Designing a minibinder against a Ptychodera flava galactosyltransferase-like protein

The target is glycoprotein-N-acetylgalactosamine 3-beta-galactosyltransferase 1-like, from Ptychodera flava.

Target sequence: MLFLSSETNQNQTLIGLNVKITEGRHFIWGKVKAAYKYIYEHHINDTDWFMKADGDTYVIVENLRKVLEQESTTQLMLFCNRVRNPNNLNVTHADGSAGYVISKAASRKLVEIGLKNDSLCSPEEQGPDDIKLSQCLERLGVPHRDSRDEHGKQRFFHFSVEMYFNMSVSYYRDKIEYYPTVQVGWYNLLSKL

Starting binder sequence: MSLIKLDAINLGMVVLFIIQDEKGRRAIIIEDSDDKEKAEKAIDKMIEEYNKNPDSIVFLGLN

Folding the sequences together gives this model.
Amino acid sequence: MLFLSSETNQNQTLIGLNVKITEGRHFIWGKVKAAYKYIYEHHINDTDWFMKADGDTYVIVENLRKVLEQESTTQLMLFCNRVRNPNNLNVTHADGSAGYVISKAASRKLVEIGLKNDSLCSPEEQGPDDIKLSQCLERLGVPHRDSRDEHGKQRFFHFSVEMYFNMSVSYYRDKIEYYPTVQVGWYNLLSKL
Amino acid sequence: MSLIKLDAINLGMVVLFIIQDEKGRRAIIIEDSDDKEKAEKAIDKMIEEYNKNPDSIVFLGLN
Repeated sequence: MLFLSSETNQNQTLIGLNVKITEGRHFIWGKVKAAYKYIYEHHINDTDWFMKADGDTYVIVENLRKVLEQESTTQLMLFCNRVRNPNNLNVTHADGSAGYVISKAASRKLVEIGLKNDSLCSPEEQGPDDIKLSQCLERLGVPHRDSRDEHGKQRFFHFSVEMYFNMSVSYYRDKIEYYPTVQVGWYNLLSKL
Repeated sequence: MSLIKLDAINLGMVVLFIIQDEKGRRAIIIEDSDDKEKAEKAIDKMIEEYNKNPDSIVFLGLN
């Protein structure tokens, strides 16, 4: 391994390189799996919903709360912006940049069954967490809900609302979103739905 | 309507934020960040903006 050759410089460097490689963006799937295991061991009994976010995620918190208030934590659920993979439009998954939410029941099944079975959840530490989690949850029978509101507005955003108003993202909306945004540029400050 | 942050748990590669609403309901936000202080500032800003105006759109980006 290349970081092993760097390891010989100093003990602190060796530890840092190993940690950084396993904690780098390329290893996000491994990090997310570890997070769900930790949550299961320490927090599963007193927490109802589990959201994944990153530095690109836009959140309309009140809109999310309204959906989650209507749903039971005992149901297997994944809420996300479901997208087609740009490299294979027949494959769908959660858009990780838009964030996603799983129910308590889905989190339990993920850890208790999925992460213990390599044919359900990838045993690799490398890879995109949104694609790999989506594949794992689908194999576990976790249903995806159409997370749009009653007017066809998204609740999970990869882009700012202003960029959706700008037609430069029309390909994403029209071809990549599985449940496409019905209207563009009609978000207003009062609704922000 | 209000949110509070109950805890921030650094797992080294991701940070877990335990969020509670006014009804005592809890959620965990899993954020992939190698900079806990930046991640915490982003979450604290999200909470502040929500508590000021629940209709706010919050960008969690740290850049």

All structures and outcomes here are computed predictions, untested by experiment.

Problem 1. What does R26P/L60I, in the binder's third strand and last loop, do to the starting design?

Solution. It gives a large predicted loss, so the start remains the running best. Binder R26 forms a salt bridge with target D46 and a backbone hydrogen bond with D48, while binder L60 rests on target A53, T57 and V59. The variant cannot be placed reliably. Proline lacks a backbone NH and may disrupt strand pairing, though L60I could also contribute.

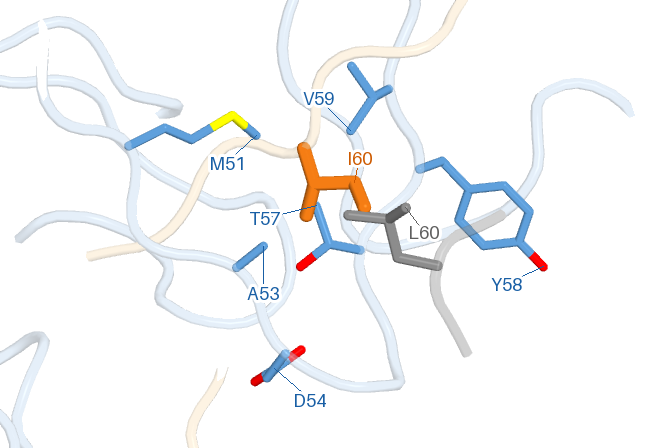
L60I laid onto the earlier pose, with the old side chain gray, the new one orange and target residues, including A53, T57 and V59, blue. Throughout, dashed lines are the polar contacts of just the one model drawn; some don't hold up in repeat predictions, and the text doesn't count them.

Problem 2. How does R26H/L62F, in the same strand and loop, fare?

Solution. The prediction is essentially unchanged, and neither substitution is kept. Binder H26 trades the salt bridge for a hydrogen bond to the backbone of target D46 and still pairs with D48. Binder F62 gains packing and a backbone bond with target G55. A positive charge at position 26 seems dispensable, unless F62 compensates.

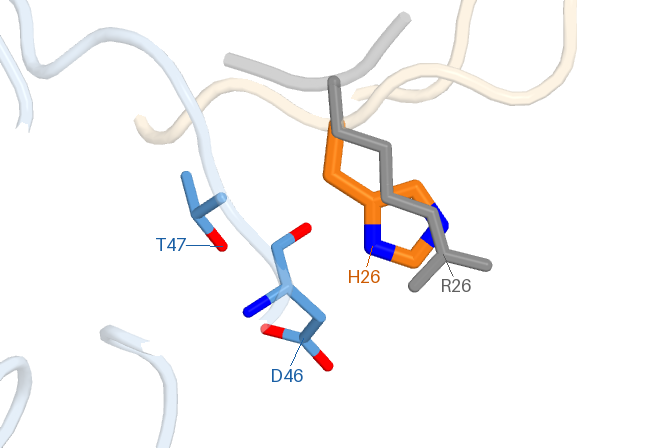
R26H beside target D46 and T47.

Problem 3. What does L62H, near the binder's C-terminus, do alone?

Solution. It is expected to help and enters the running best. Like leucine, histidine only grazes target G55. Binder F59 gains contact with target T57, but it also does so in step 2 without benefit, so the contacts leave this gain unexplained.

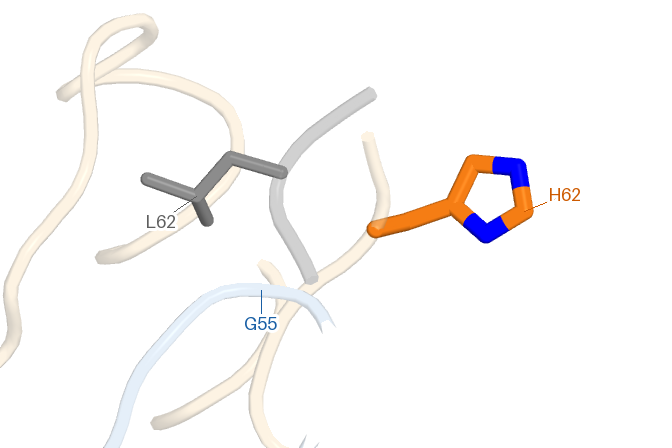
L62H beside target G55.

Problem 4. What follows from R25D, a charge reversal in the binder's third strand?

Solution. A large predicted loss follows, and the substitution is dropped. Binder R25 forms a salt bridge with target E69, despite lying near the positive target R65. The variant has no dependable placement, plausibly because aspartate turns attraction to E69 into repulsion.

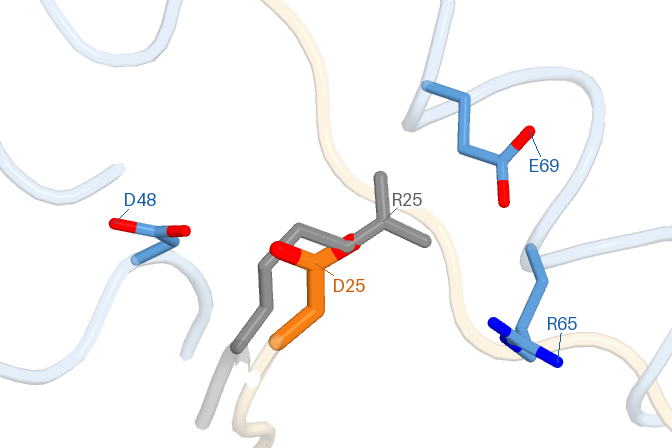
R25D laid onto the earlier pose, near target D48, R65 and E69.

Problem 5. How does M1W/L11Q, at the binder's N-terminus and in the loop after its first strand, compare?

Solution. The pair is expected to hurt badly and is discarded. Binder M1 touches target E62, and binder L11 lies against target A35 and Y38. The new complex is too uncertain to interpret. Polar glutamine may suit that hydrophobic patch poorly, or the bulky tryptophan may be responsible.

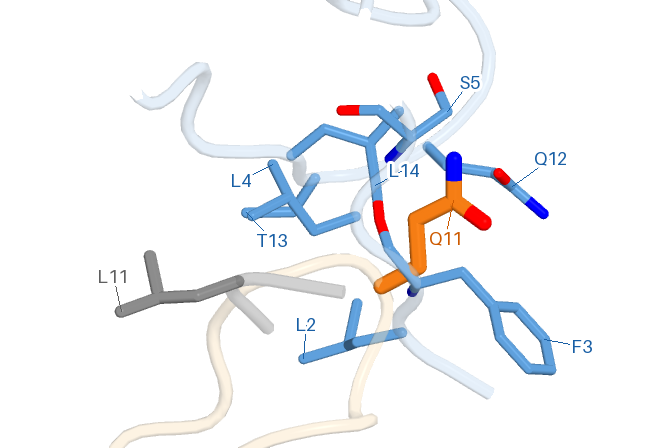
L11Q laid onto the earlier pose, with target residues including L2, F3, L4 and L14.

Problem 6. What comes of I28F/E31D, both in the binder's third strand?

Solution. The predicted loss is large, and the running best stands. Binder I28 sits among target I39, H43, T47 and F50 while its backbone pairs with W49 and M51; binder E31 touches target D54. No convincing arrangement emerges for the variant. An aromatic ring may crowd this pocket, though the shorter acid's effect cannot be separated.

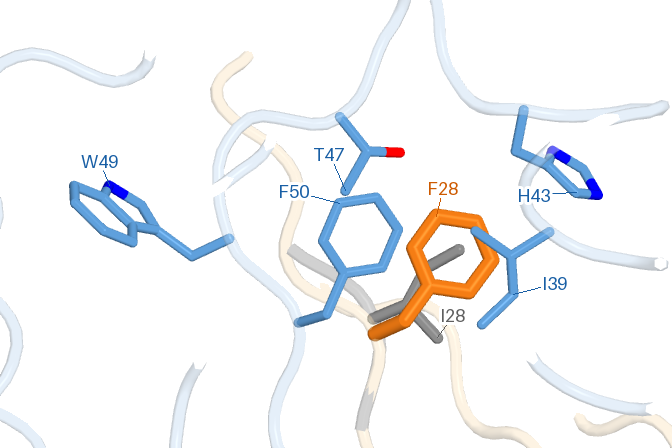
I28F among target I39, H43, T47, W49 and F50.

Problem 7. What does I18L/R26A do in the binder's second and third strands?

Solution. It brings a large predicted loss and is set aside. Binder L18 still touches target H43, but binder A26 loses the links to target D46, T47 and D48 and meets W49 instead. The binder shifts, and its E22 loses a salt bridge to target R65. Since H26 in step 2 keeps the backbone bond to D48, that pairing may matter more than charge, although I18L is not ruled out.

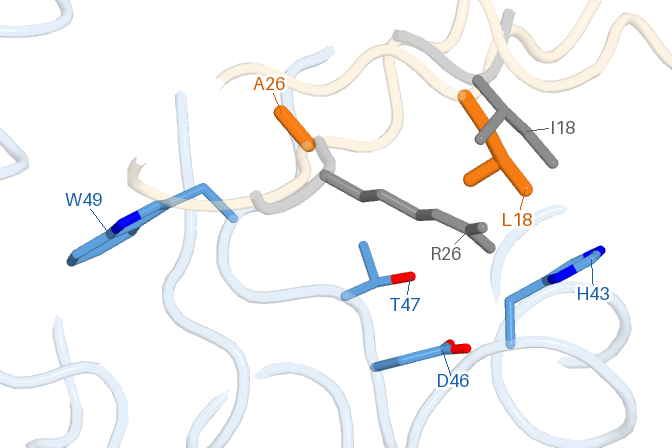
R26A and I18L with target H43, D46, T47 and W49.

Problem 8. How does N53D/F59V, in the loop after the binder's helix, fare?

Solution. This is a predicted gain, and both substitutions join the running best. Binder position 53 has no lasting target contact before or after. Binder F59 spans target G55 through Y58, whereas valine touches only Y58. Elsewhere, binder M13 reaches target I28 and binder E31 hydrogen-bonds to the backbone of target G55, while some other packing disappears. A smaller side chain may let the loop settle, but neither substitution can be credited alone.

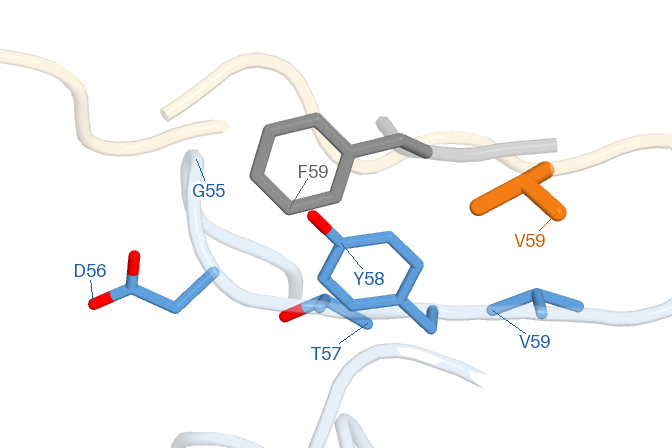
F59V beside target G55 through V59.

Problem 9. What is the effect of E31L/I57D, in the binder's third strand and last loop?

Solution. Little changes in the prediction, and the pair is not kept. Binder L31 gives up the hydrogen bond to target G55 but lies against A53 and D54. Binder D57 loses isoleucine's contacts with target L190 and L193 and only brushes I60. A new backbone bond from binder V58 to target V61 may offset these losses.

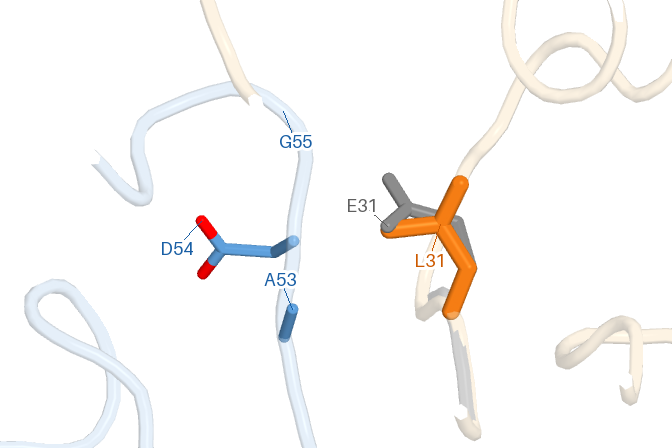
E31L beside target A53, D54 and G55.

Problem 10. What does I30M/Y50R do in the binder's third strand and helix?

Solution. It is expected to hurt and is dropped. Binder M30 keeps its backbone pairing but exchanges target I39 for V32 and A35. Binder Y50 packs against target V61 and hydrogen-bonds to E62 and R65; arginine gains a salt bridge to E62 but leaves V61 and brings positive charge near R65. Either exchange could account for the loss.

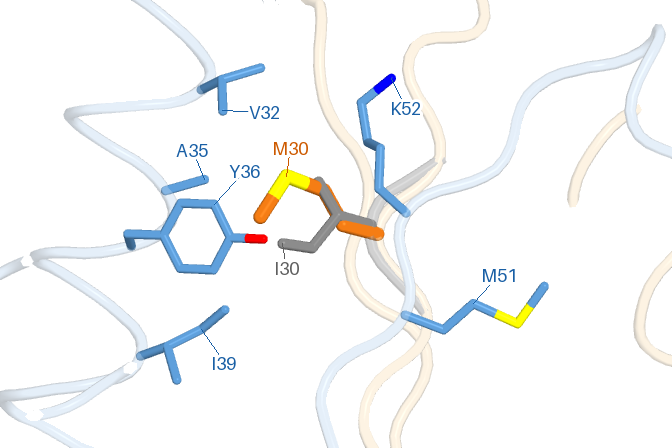
I30M among target V32, A35, Y36, I39, M51 and K52.

Problem 11. How does L16E/L60V, in the binder's second strand and last loop, compare?

Solution. A large predicted loss rules it out. Binder L16 covers target Y38 and I39, while binder L60 now only skims target A53, T57 and V59. The variant's position is unresolved. Placing a charge against a hydrophobic surface is a likely cost, though L60V may add to it.

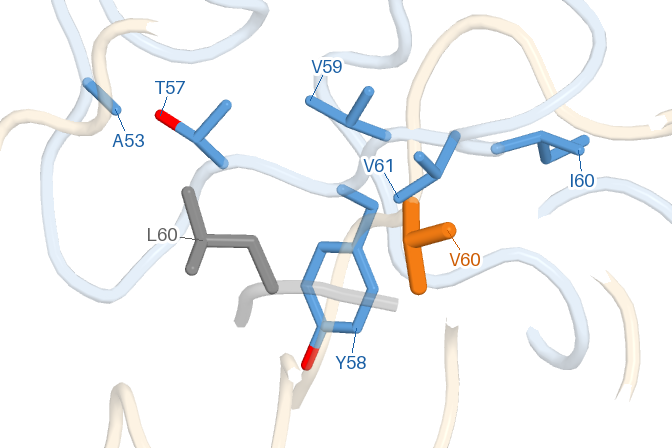
L60V laid onto the earlier pose, near target A53, T57 and V59.

Problem 12. What comes of R25T/I29G, both in the binder's third strand?

Solution. The pair is expected to hurt severely and is not carried forward. In the running best, binder R25 lies near target R65, and binder I29 has only glancing contact with target M51 and A53. These contacts explain little, and the variant has no trustworthy placement. Flexible glycine may destabilize the strand, and step 4 suggests that position 25 is sensitive too.

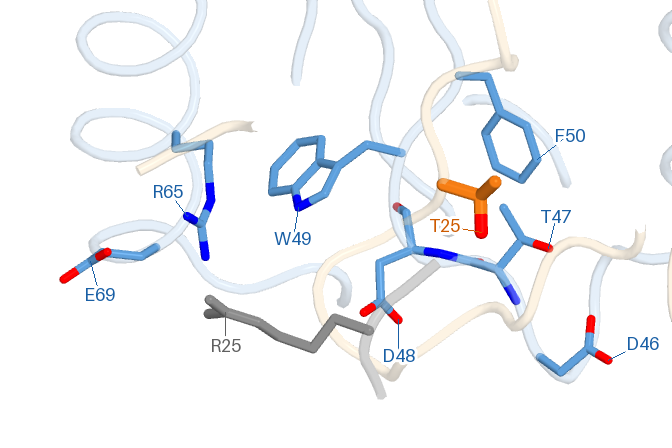
R25T laid onto the earlier pose, near target D48, R65 and E69.

Problem 13. What does D21Y/I28L do in the binder's second and third strands?

Solution. The result is a large predicted loss, leaving the running best in place. Binder D21 forms a salt bridge with target R65, which tyrosine cannot make, and binder I28 fills the pocket by target I39 and F50. With no reliable model of the new complex, both the lost charge and leucine's different branching remain possible causes.

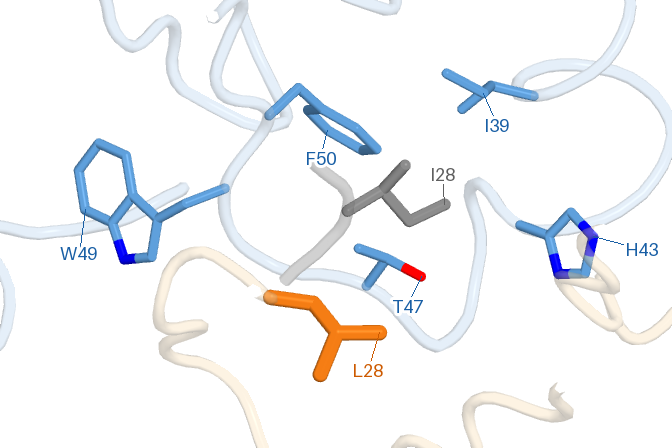
I28L laid onto the earlier pose, among target I39, H43, T47 and F50.

Problem 14. How does I30L/Y50V, in the binder's third strand and helix, fare?

Solution. It is expected to hurt greatly and is discarded. Binder L30 retains isoleucine's contacts with target Y36, I39 and K52. Binder V50 holds on to target V61 but loses the hydrogen bonds to E62 and R65, and the binder moves. This points toward the missing tyrosine, without isolating it.

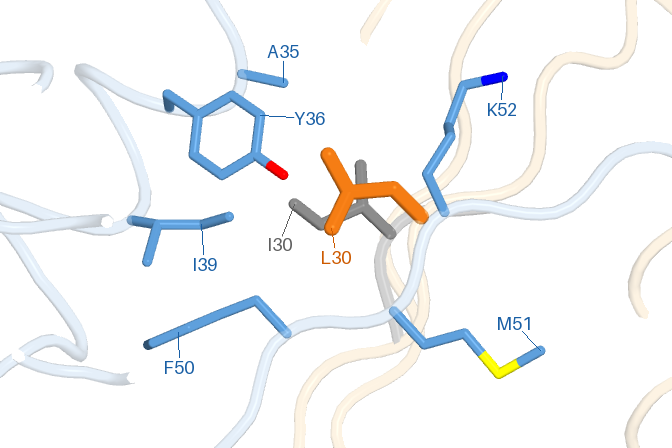
I30L with target Y36, I39, M51 and K52.

Problem 15. What follows from E31Q/Y50H, in the same strand and helix?

Solution. A loss is predicted, so neither substitution stays. Binder Q31 loses glutamate's hydrogen bond to target G55. Binder H50 still touches target V61 and E62 but lacks the hydrogen bonds to E62 and R65. Together with steps 10 and 14, this suggests that tyrosine's reach and hydroxyl are useful, though each step includes a second substitution.

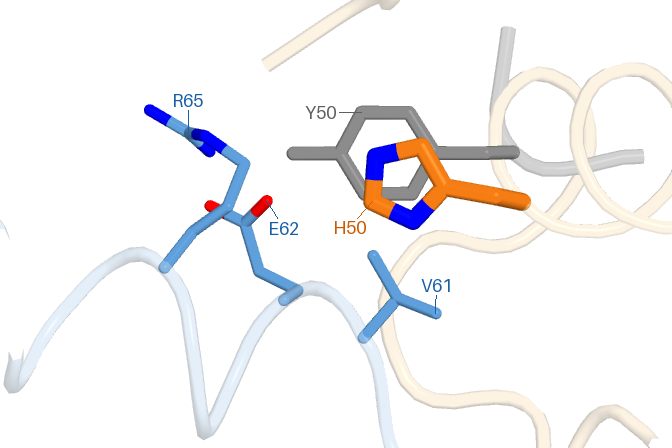
Y50H beside target V61, E62 and R65.

Problem 16. What does V14I/A27M do in the binder's second and third strands?

Solution. It yields a predicted gain, and both substitutions are kept. Binder V14 scarcely reaches the target helix, whereas isoleucine packs against target I28, K31, V32 and A35. Binder A27 touches only target W49, while methionine extends to M51, L64 and V101 as well. Both larger side chains appear to fill spare hydrophobic space, though their separate shares are unknown.

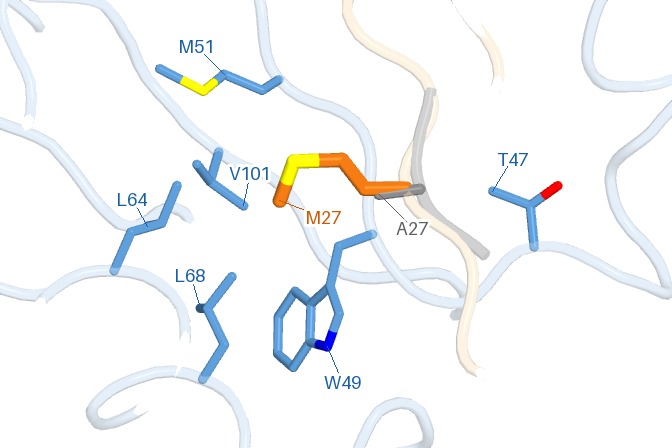
A27M among target W49, M51, L64 and V101.

The best design overall carries V14I/A27M/N53D/F59V/L62H. It shows a large predicted gain over the start, and its interface is modelled with confidence.

Final binder sequence: MSLIKLDAINLGMIVLFIIQDEKGRRMIIIEDSDDKEKAEKAIDKMIEEYNKDPDSIVVLGHN

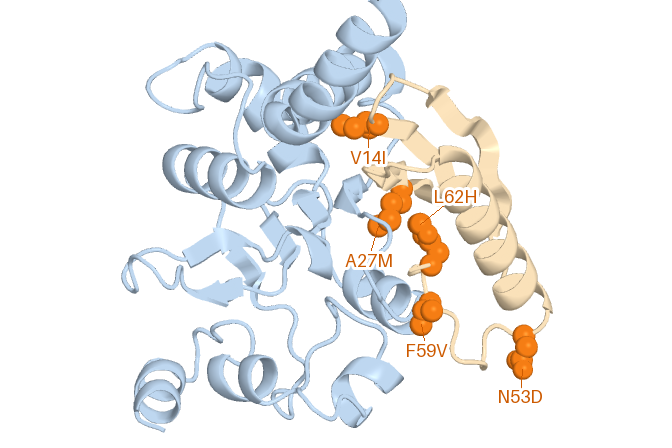
The whole final complex, with the target pale blue, the binder pale orange and side chains that differ from the start as orange spheres.

The predictions favor a binder that pairs backbone to backbone with two target stretches: its third strand with D48 through A53, and its last loop with G55 through V61. Around this pairing they favor hydrophobic side chains of fitting shape. Binder I28 and I30 flank target I39, binder M27 reaches toward target L64 and V101, and binder L11, I14 and L16 cover the target helix that carries A35 and Y38.

At the polar edge, the favored designs keep binder D21 and E22 facing target R65, binder R25 facing target E69, and binder Y50 hydrogen-bonded to target E62 and R65. Binder position 26 appears to accept arginine or histidine. In the last loop, histidine is favored at 62, as is valine at 59 together with aspartate at 53.

The predictions argue against an acid at binder position 25. More tentatively, because these substitutions come in pairs, they disfavor proline or glycine in the pairing strand, alanine at 26, polar side chains at 11 and 16, and replacement of binder I28, Y50 or L60.